The target was a synthetic protein, described as a CTLA-4 binder and built largely from helices, and the binder was a nanobody of 113 residues. Everything said below about structure and binding came from a structural model: these effects are likely, but they are predictions that no experiment has confirmed.

Target sequence: SGSGNNLEEEVHKLLWELSEIYHHHDHEASHEALRRALEVLKQLLEHNNLEQAVTLVSIAVHVAVRVNDEHVIRELRHFLRRLLKQVKEHNNNKLALLVMSVKMQLDRT

Starting binder sequence: QVQLQESGGGLVQAGGSLRLSCAASGNVDGILLMGWYRQAPGKEREFVAAIFFNGSPNYADSVKGRFTISRDNAKNTVYLQMNSLKPEDTAVYYCASNFTEYWGQGTQVTVSS

Folding the sequences together gives this model.
């Protein structure tokens, strides 16, 4: 569907954008990109796109911590708990380990 | 601990190609991202390319269309295929994992004109 195609394209765009921010220390658009990432992450979970959700949340956590966006950090903690539950419901042990790795990285902050 | 071992660097003529390899070992279960950075003499280290565990790649603008990052599913190894090399690609190339938490020792790439 057009909706699914748009979501995949948006994920690729956000992965690129957040990676640019992370690697070049460009903070100017980081808060907007993080808010869009939260919206996309919610949609990924609703559509059960778990691998893409783990991929996007991993870079979002690193950018959010880098720029100390407390609101986004709080939202990402809630998201990771939901993601871990859903990954476990699908018996995907490999993804569960990756989600736990992201959670541990965030919890250190 | 994760250990990263690069290989494949060398001397090549402009327009030529090289393929770099980075093998990860140790506690590899939590690796979310592996990638390449490079540092030319007198310059800051810069991002080149990275690949997420699910195969999604990301490239610096300066290498898009010329470099391709890929991974071997079974060996915890990533590759950087470098085509159409230019003298400005001359640098030490470093493998990194998990958002620069771990680094390899580096491999020299020299592109002569």
């Amino acid at each position: 569907s057009g909706s699914g195609n748009n979501l995949e394209e948006e994920v690729h765009k956000l992965l690129w954008e957040l990676s640019e921010i992370y690697h070049h220390h460009d903070h100017e658009a980081s808060h907007e990109a993080l808010r869009r990432a939260l919206e996309v992450l919610k949609q990924l979970l609703e559509h059960n796109n778990l691998e893409q959700a783990v991929t996007l949340v991993s870079i979002a956590v690193h950018v959010a911590v880098r720029v100390n966006d407390e609101h986004v950090i709080r939202e990402l903690r809630h998201f990771l708990r939901r993601l871990l539950k859903q990954v476990k419901e699908h018996n995907n042990n490999k993804l569960a380990l990756l989600v736990m790795s992201v959670k541990m990285q965030l919890d250190r902050t | 601990q994760v250990q990263l071992q690069e290989s494949g660097g060398g001397l090549v003529q402009a327009g030529g190609s090289l393929r770099l390899s980075c093998a990860a070992s140790g506690n590899v279960d939590g690796i979310l991202l592996m990638g390449w950075y490079r540092q030319a003499p007198g310059k800051e280290r810069e991002f080149v390319a990275a690949i997420f565990f699910n195969g999604s790649p990301n490239y610096a603008d300066s290498v898009k269309g010329r470099f391709t990052i890929s991974r071997d599913n079974a060996k915890n190894t990533v590759y950087l295929q470098m085509n159409s090399l230019k003298p400005e690609d001359t640098a030490v190339y470093y493998c990194a994992s998990n958002f620069t938490e771990y680094w390899g020792q580096g491999t020299q790439v020299t592109v002569s004109s």

Residues were numbered sequentially along each chain as shown. The starting nanobody was modelled lying across a helical face of the target, touching it with all three of its loops and with part of its framework. In CDR1, L32 rested against the target's S58, L98 and V102. In CDR2, F52 met L15, T55 and I59, while F53 sat among E51, V54, T55, L95 and L98, and N54 hydrogen-bonded to T55. In CDR3, F99 lay against Y22, S58, I59 and H62, and its backbone hydrogen-bonded to Y22. From the framework, Y37 hydrogen-bonded to H23 and F47 touched the same residue. The binder's D61 lay close to the target's E20, which carries the same negative charge. Each variant below was compared with the parent sequence, meaning the best design found up to that point.

The first variant carried F to L at position 99, in CDR3. In this model, the change appeared to leave the binder much worse at binding the target. In the parent sequence, the F99 ring was in contact with Y22, S58, I59 and H62. With L99, the model gave no dependable placement of the binder, so no new contacts could be read. L is nonpolar too, but it is smaller and has no aromatic ring, which may be why it was a poor substitute. The parent sequence stayed as it was.

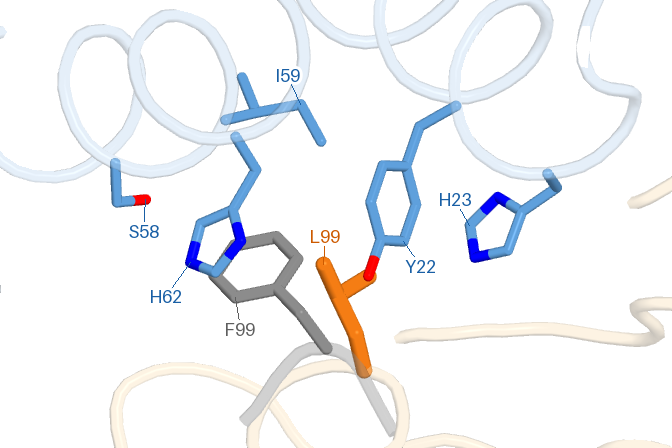
F to L at position 99, laid onto the earlier design's pose, with the old side chain in gray, the new one in orange and target residues Y22, H23, S58, I59 and H62 in blue. Each close-up shows one of several predicted models, with close polar atoms joined by dashes; the description keeps to bonds found in a majority of the models.

The next variant made three changes in CDR2: F to T at position 53, N to L at position 54 and Y to H at position 59. Relative to the parent sequence, it was predicted to bind far worse. F53 had filled a site lined by E51, V54, T55, L95 and L98, N54 had hydrogen-bonded to T55, and Y59 had only grazed W16 and E20. Again the model could not place the variant reliably. T is much smaller than F, and L cannot make the hydrogen bond that N made, so either loss may have contributed, but the three changes came together and the blame cannot be divided. None was kept.

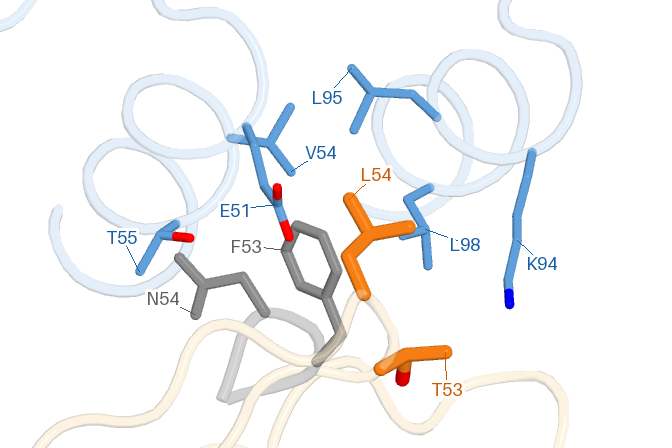
F to T at position 53 and N to L at position 54, shown with target residues E51, V54, T55, K94, L95 and L98.

In the variant with I to G at position 31, in CDR1, the binder's hold on the target was predicted to be about unchanged. I31 had made only slight contact with L98, and G31, which has no side chain to offer, made no lasting contact at all. Nearby, L32 lost V102 and F53 lost V54 and T55, while N54 gained a hydrogen bond to Q52. The small direct loss fits the flat result, since I31 had contributed little to begin with. The parent sequence kept I31.

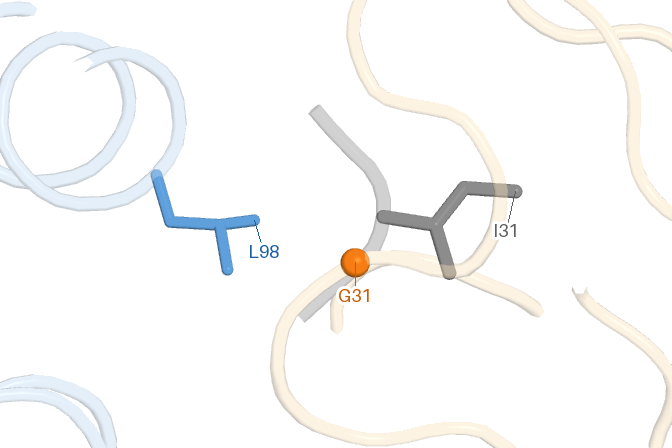
I to G at position 31, shown with target residue L98.

Now, when it came to F to L at position 53, in CDR2, binding to the target was predicted to get much worse. This variant tested the position alone. F53 had touched E51, V54, T55, L95 and L98, and with L53 the model found no trustworthy placement. L is nonpolar, as F is, so greasiness by itself was apparently not enough; the size of the aromatic ring probably mattered as well. F53 stayed in the parent sequence.

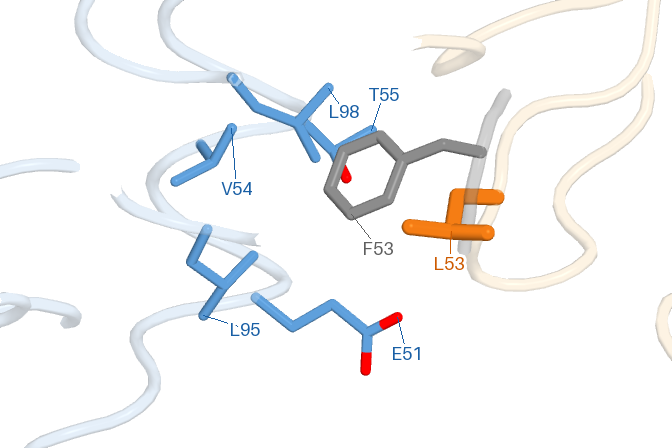
F to L at position 53, shown with target residues E51, V54, T55, L95 and L98.

The next variant carried F to Y at position 52, also in CDR2. Introduced into this binder, the change was predicted to be a setback for binding. Y52 still met L15 and T55 but no longer touched I59, and the neighboring N54 lost its packing against T55. N58 gained a hydrogen bond to S19, which evidently did not make up the difference. Y is F with a polar hydroxyl added, and that group may have been unwelcome beside nonpolar residues such as L15 and I59. F52 was retained.

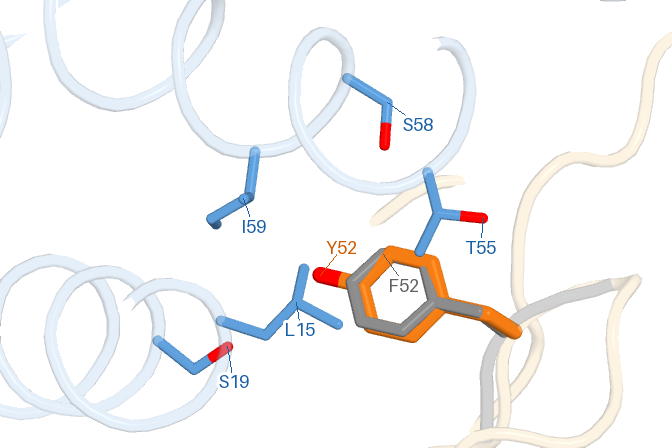
F to Y at position 52, shown with target residues L15, S19, T55, S58 and I59.

Then came M to I at position 34, at the end of CDR1. In this model, the change appeared to leave the binder much worse at binding the target. Neither M34 nor I34 made a steady contact with the target, and the variant even gained some elsewhere: N58 hydrogen-bonded to S19, and D61 and K64 both met W16. The contacts therefore do not explain the loss. Any effect was presumably indirect, perhaps through the shape of the binder itself. The parent sequence kept M34.

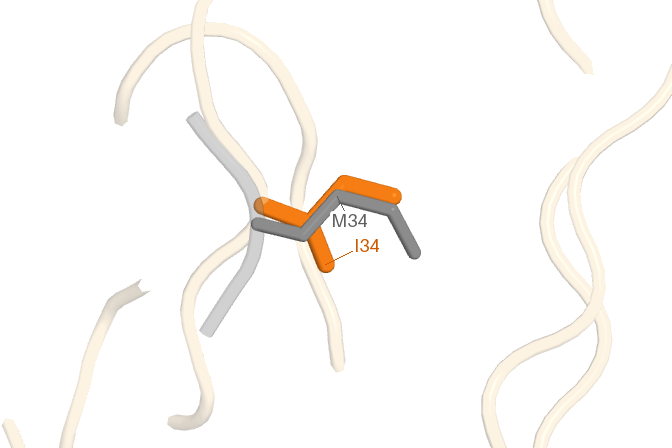
M to I at position 34, where no target residue lies close enough to be drawn.

The following variant had L to M at position 32, in CDR1. Relative to the parent sequence, it was predicted to bind far worse. L32 had rested against S58, L98 and V102; M32 kept S58 and L98, exchanged V102 for V54, and was accompanied by a new contact between N54 and E51. The count of neighbors hardly suffered, and both side chains are nonpolar, so the contacts do not account for so large a drop. L32 remained.

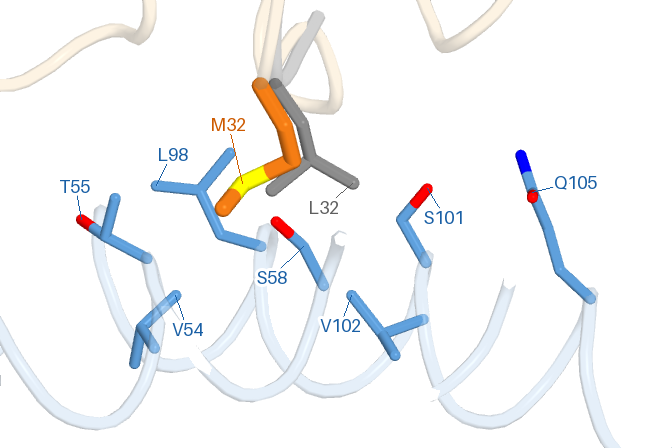
L to M at position 32, shown with target residues V54, T55, S58, L98, S101, V102 and Q105.

In the variant with L to R at position 33, in CDR1, the binder's hold on the target was predicted to be stronger. L33 had made no steady contact with the target, whereas R33 formed a hydrogen bond to H23. A long, polar side chain could plausibly reach a partner that L could not engage in this way, and that new bond may account for the gain. R33 was carried forward into the parent sequence.

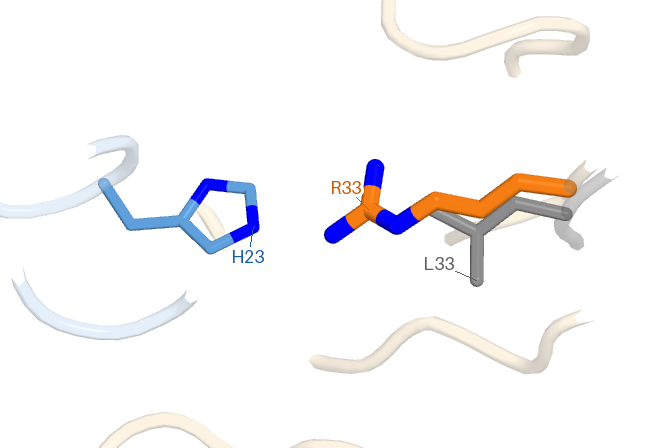
L to R at position 33, shown with target residue H23.

Now, when it came to L to N at position 32, tested alongside R33, binding to the target was predicted to stay about where it was. In the new parent sequence, L32 touched S58, L98, S101 and V102. N32 kept only S58 and L98, but its side chain added a hydrogen bond to the backbone of L98. The polar bond may have offset the nonpolar contact that was lost. L32 was kept.

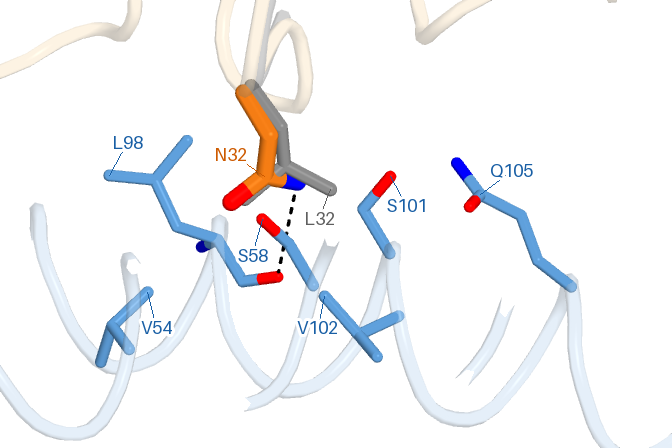
L to N at position 32, shown with target residues V54, S58, L98, S101, V102 and Q105.

The next variant returned to L to M at position 32, this time with R33 present. Introduced into this binder, the change was predicted to be a severe setback for binding. M32 met V54, S58, L98 and V102, giving up S101 and gaining V54. As before, the contacts looked respectable and did not explain the result, but the same substitution had now fared badly in two parent sequences. L32 stayed.

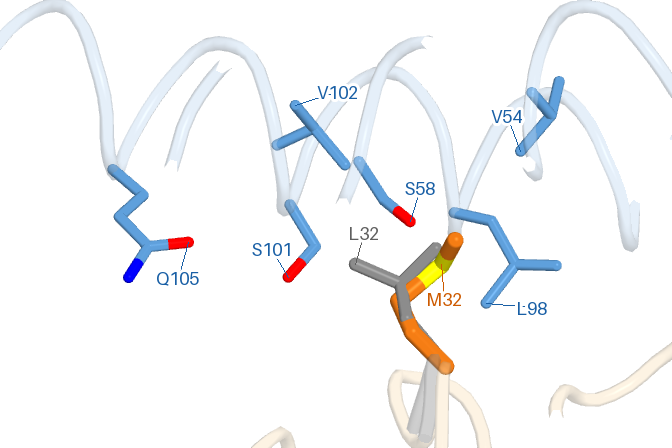
L to M at position 32, in the binder carrying R33, shown with target residues V54, S58, L98, S101, V102 and Q105.

The next variant placed a smaller nonpolar residue at the same site: L to V at position 32. In this model, the change appeared to leave the binder better at binding the target. This was surprising from the contacts alone. V32 touched only L98, where L32 had touched four residues; F52 also lost I59, and N54 lost its packing on T55. The one gain was N98 meeting Q105. The listed contacts do not explain the improvement. V32 joined R33 in the parent sequence.

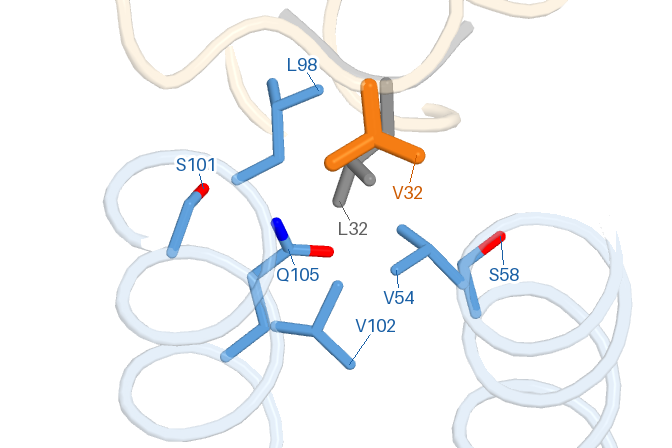
L to V at position 32, shown with target residues V54, S58, L98, S101, V102 and Q105.

Three changes in CDR2 followed together: N to D at position 54, P to T at position 57 and N to L at position 58. Relative to the parent sequence, this variant was predicted to bind better. D54 kept the hydrogen bond to T55 and also packed against it. T57, like P57, made no steady contact. N58 had only brushed S19 and H23, whereas L58 settled against L15 and W16, a sensible match of nonpolar side chains. Elsewhere, Y37 took up a hydrogen bond to H23 as R33 lost its own, and E101 met Q105. L58 may have helped, but nothing here isolated it from its companions. All three changes were carried forward.

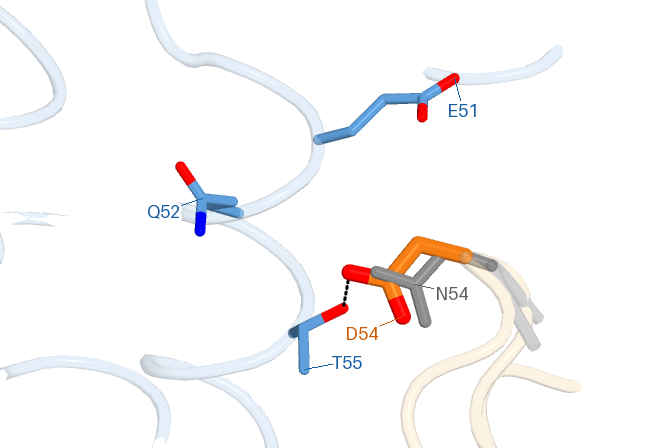
N to D at position 54, shown with target residues E51, Q52 and T55.

The next variant spanned all three loops, with V to M at position 32, D to H at position 54 and F to H at position 99. In this variant, the binder's hold on the target was predicted to be far weaker. V32 had met S58 and L98, D54 had bonded to and packed on T55, and F99 had touched Y22, S58, I59 and H62. The model offered no reliable placement for the replacements. H is smaller and more polar than F, which may have suited the site at position 99 poorly, but the share of each change is unknown. The parent sequence was unaltered.

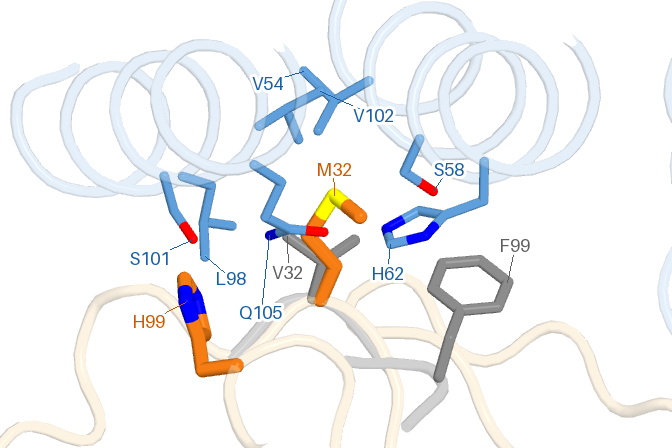
V to M at position 32 and F to H at position 99, laid onto the earlier design's pose, with target residues V54, S58, H62, L98, S101, V102 and Q105.

Now, when it came to G to I at position 30, D to N at position 54 and S to Y at position 56, made together, binding to the target was predicted to stay about where it was. The backbone of residue 30 kept its hydrogen bond to S101, and I30 also packed there. N54 held its bond to T55 but lost the packing. Y56 reached H12, bonding to its backbone, and touched L15, where S56 had made only slight contact. N98 gained a hydrogen bond to S101, while D29 lost L97. Gains and losses may simply have balanced. None of the changes was adopted.

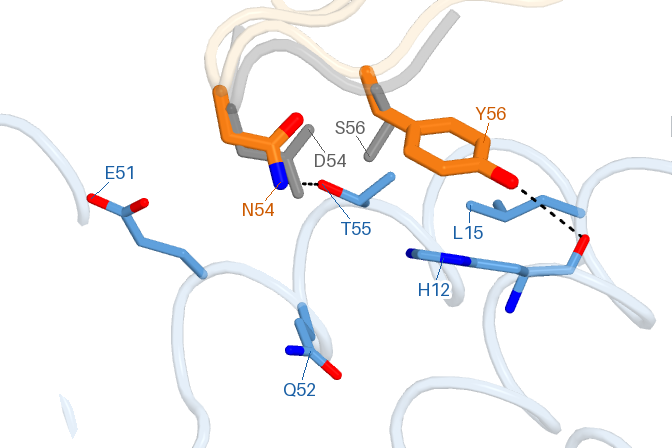
D to N at position 54 and S to Y at position 56, shown with target residues H12, L15, E51, Q52 and T55.

Another trio combined G to S at position 30, D to N at position 54 and L to H at position 58. Introduced into this binder, it was predicted to be a roughly neutral change for binding. The backbone bond from residue 30 to S101 survived, and N54 still bonded to and packed on T55. L58 had rested on L15 and W16; H58 met W16, S19 and E20, with a hydrogen bond to E20. The bond to H23 passed from Y37 back to R33. Polar contacts may have stood in for nonpolar ones at position 58. The parent sequence kept G30, D54 and L58.

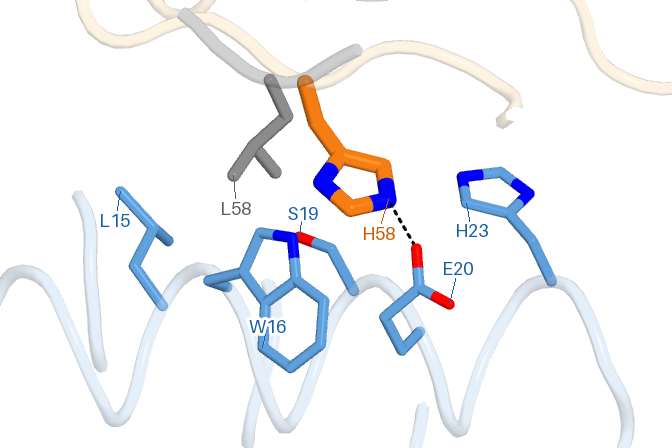
L to H at position 58, shown with target residues L15, W16, S19, E20 and H23.

F to L at position 99 was then tried again in the improved parent sequence. In this model, the change appeared to leave the binder much worse at binding the target. This time the model did place the variant. L99 touched S19, Y22, I59 and H62, and F47 and F52 picked up contacts with W16, L15 and I59. Yet G30 lost its backbone bond to S101, and F53 lost V54 and T55. Losing the larger aromatic ring may have unsettled the rest of the interface. F99 stayed.

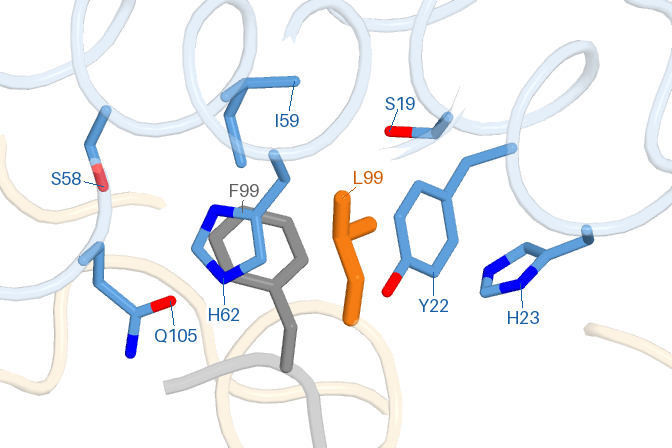
F to L at position 99, in the improved binder, shown with target residues S19, Y22, H23, S58, I59, H62 and Q105.

The next variant had F to W at position 53, in CDR2. Relative to the parent sequence, it was predicted to bind worse. W53 kept E51, L95 and L98, added K94, and made a hydrogen bond to T55, but it no longer touched V54. W is bulkier than F, so it may have been too large for this site, even with an extra polar bond. F53 was kept.

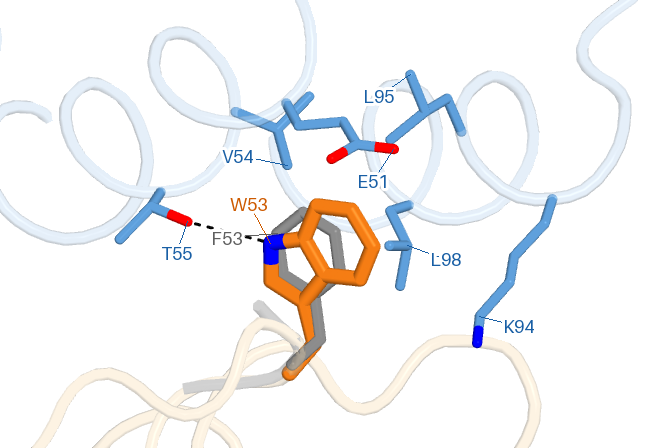
F to W at position 53, shown with target residues E51, V54, T55, K94, L95 and L98.

The best design was therefore the parent sequence carrying V32, R33, D54, T57 and L58, and it was predicted to bind far better than the starting binder.

Final binder sequence: QVQLQESGGGLVQAGGSLRLSCAASGNVDGIVRMGWYRQAPGKEREFVAAIFFDGSTLYADSVKGRFTISRDNAKNTVYLQMNSLKPEDTAVYYCASNFTEYWGQGTQVTVSS

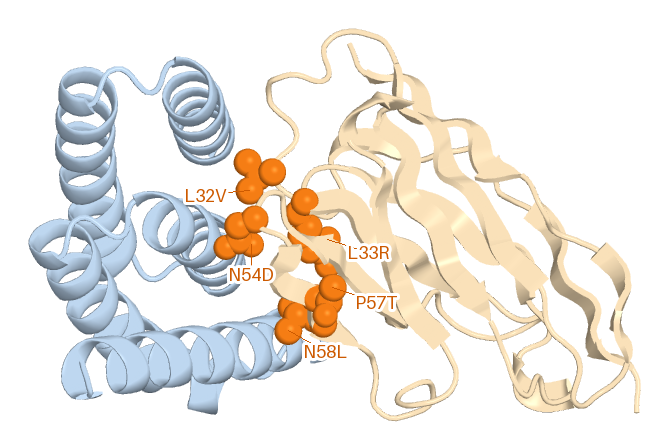
The whole final complex, with the target in pale blue, the binder in pale orange and the side chains that differ from the start shown as orange spheres.

What this target wanted, as far as the predictions go, was a nonpolar, aromatic core with polar contacts around it. F99 anchored one part, against Y22, S58, I59 and H62, and F53 another, among E51, V54, T55, L95 and L98. The predictions favored keeping F at both: L was much worse at either site, and at position 53 the larger W was worse too. F52 also looked better left without a hydroxyl.

Position 32 called for care. V was favored over L, N was about equal to L, and M did badly whenever it was tried, for reasons the contacts did not show. M34 was best left alone, although it never touched the target. Position 31 was more forgiving, since G there cost little.

Around the core, R33 was favored when introduced, although its bond to H23 came and went in later variants, with Y37 making that bond in the final model. At position 54, a side chain able to hydrogen-bond to T55 looked suitable; D arrived with other changes, and N did about as well in mixed company, so a need for charge was not shown. L58 gave nonpolar contact with L15 and W16, but H58 was roughly neutral within its trio, so that preference is tentative. In the final model, E101 also formed a salt bridge with the target's R108, a reasonable contact to preserve, though it was never tested. Above all, the predictions advised against shrinking the aromatic residues at positions 53 and 99, and against judging a change by its number of contacts alone.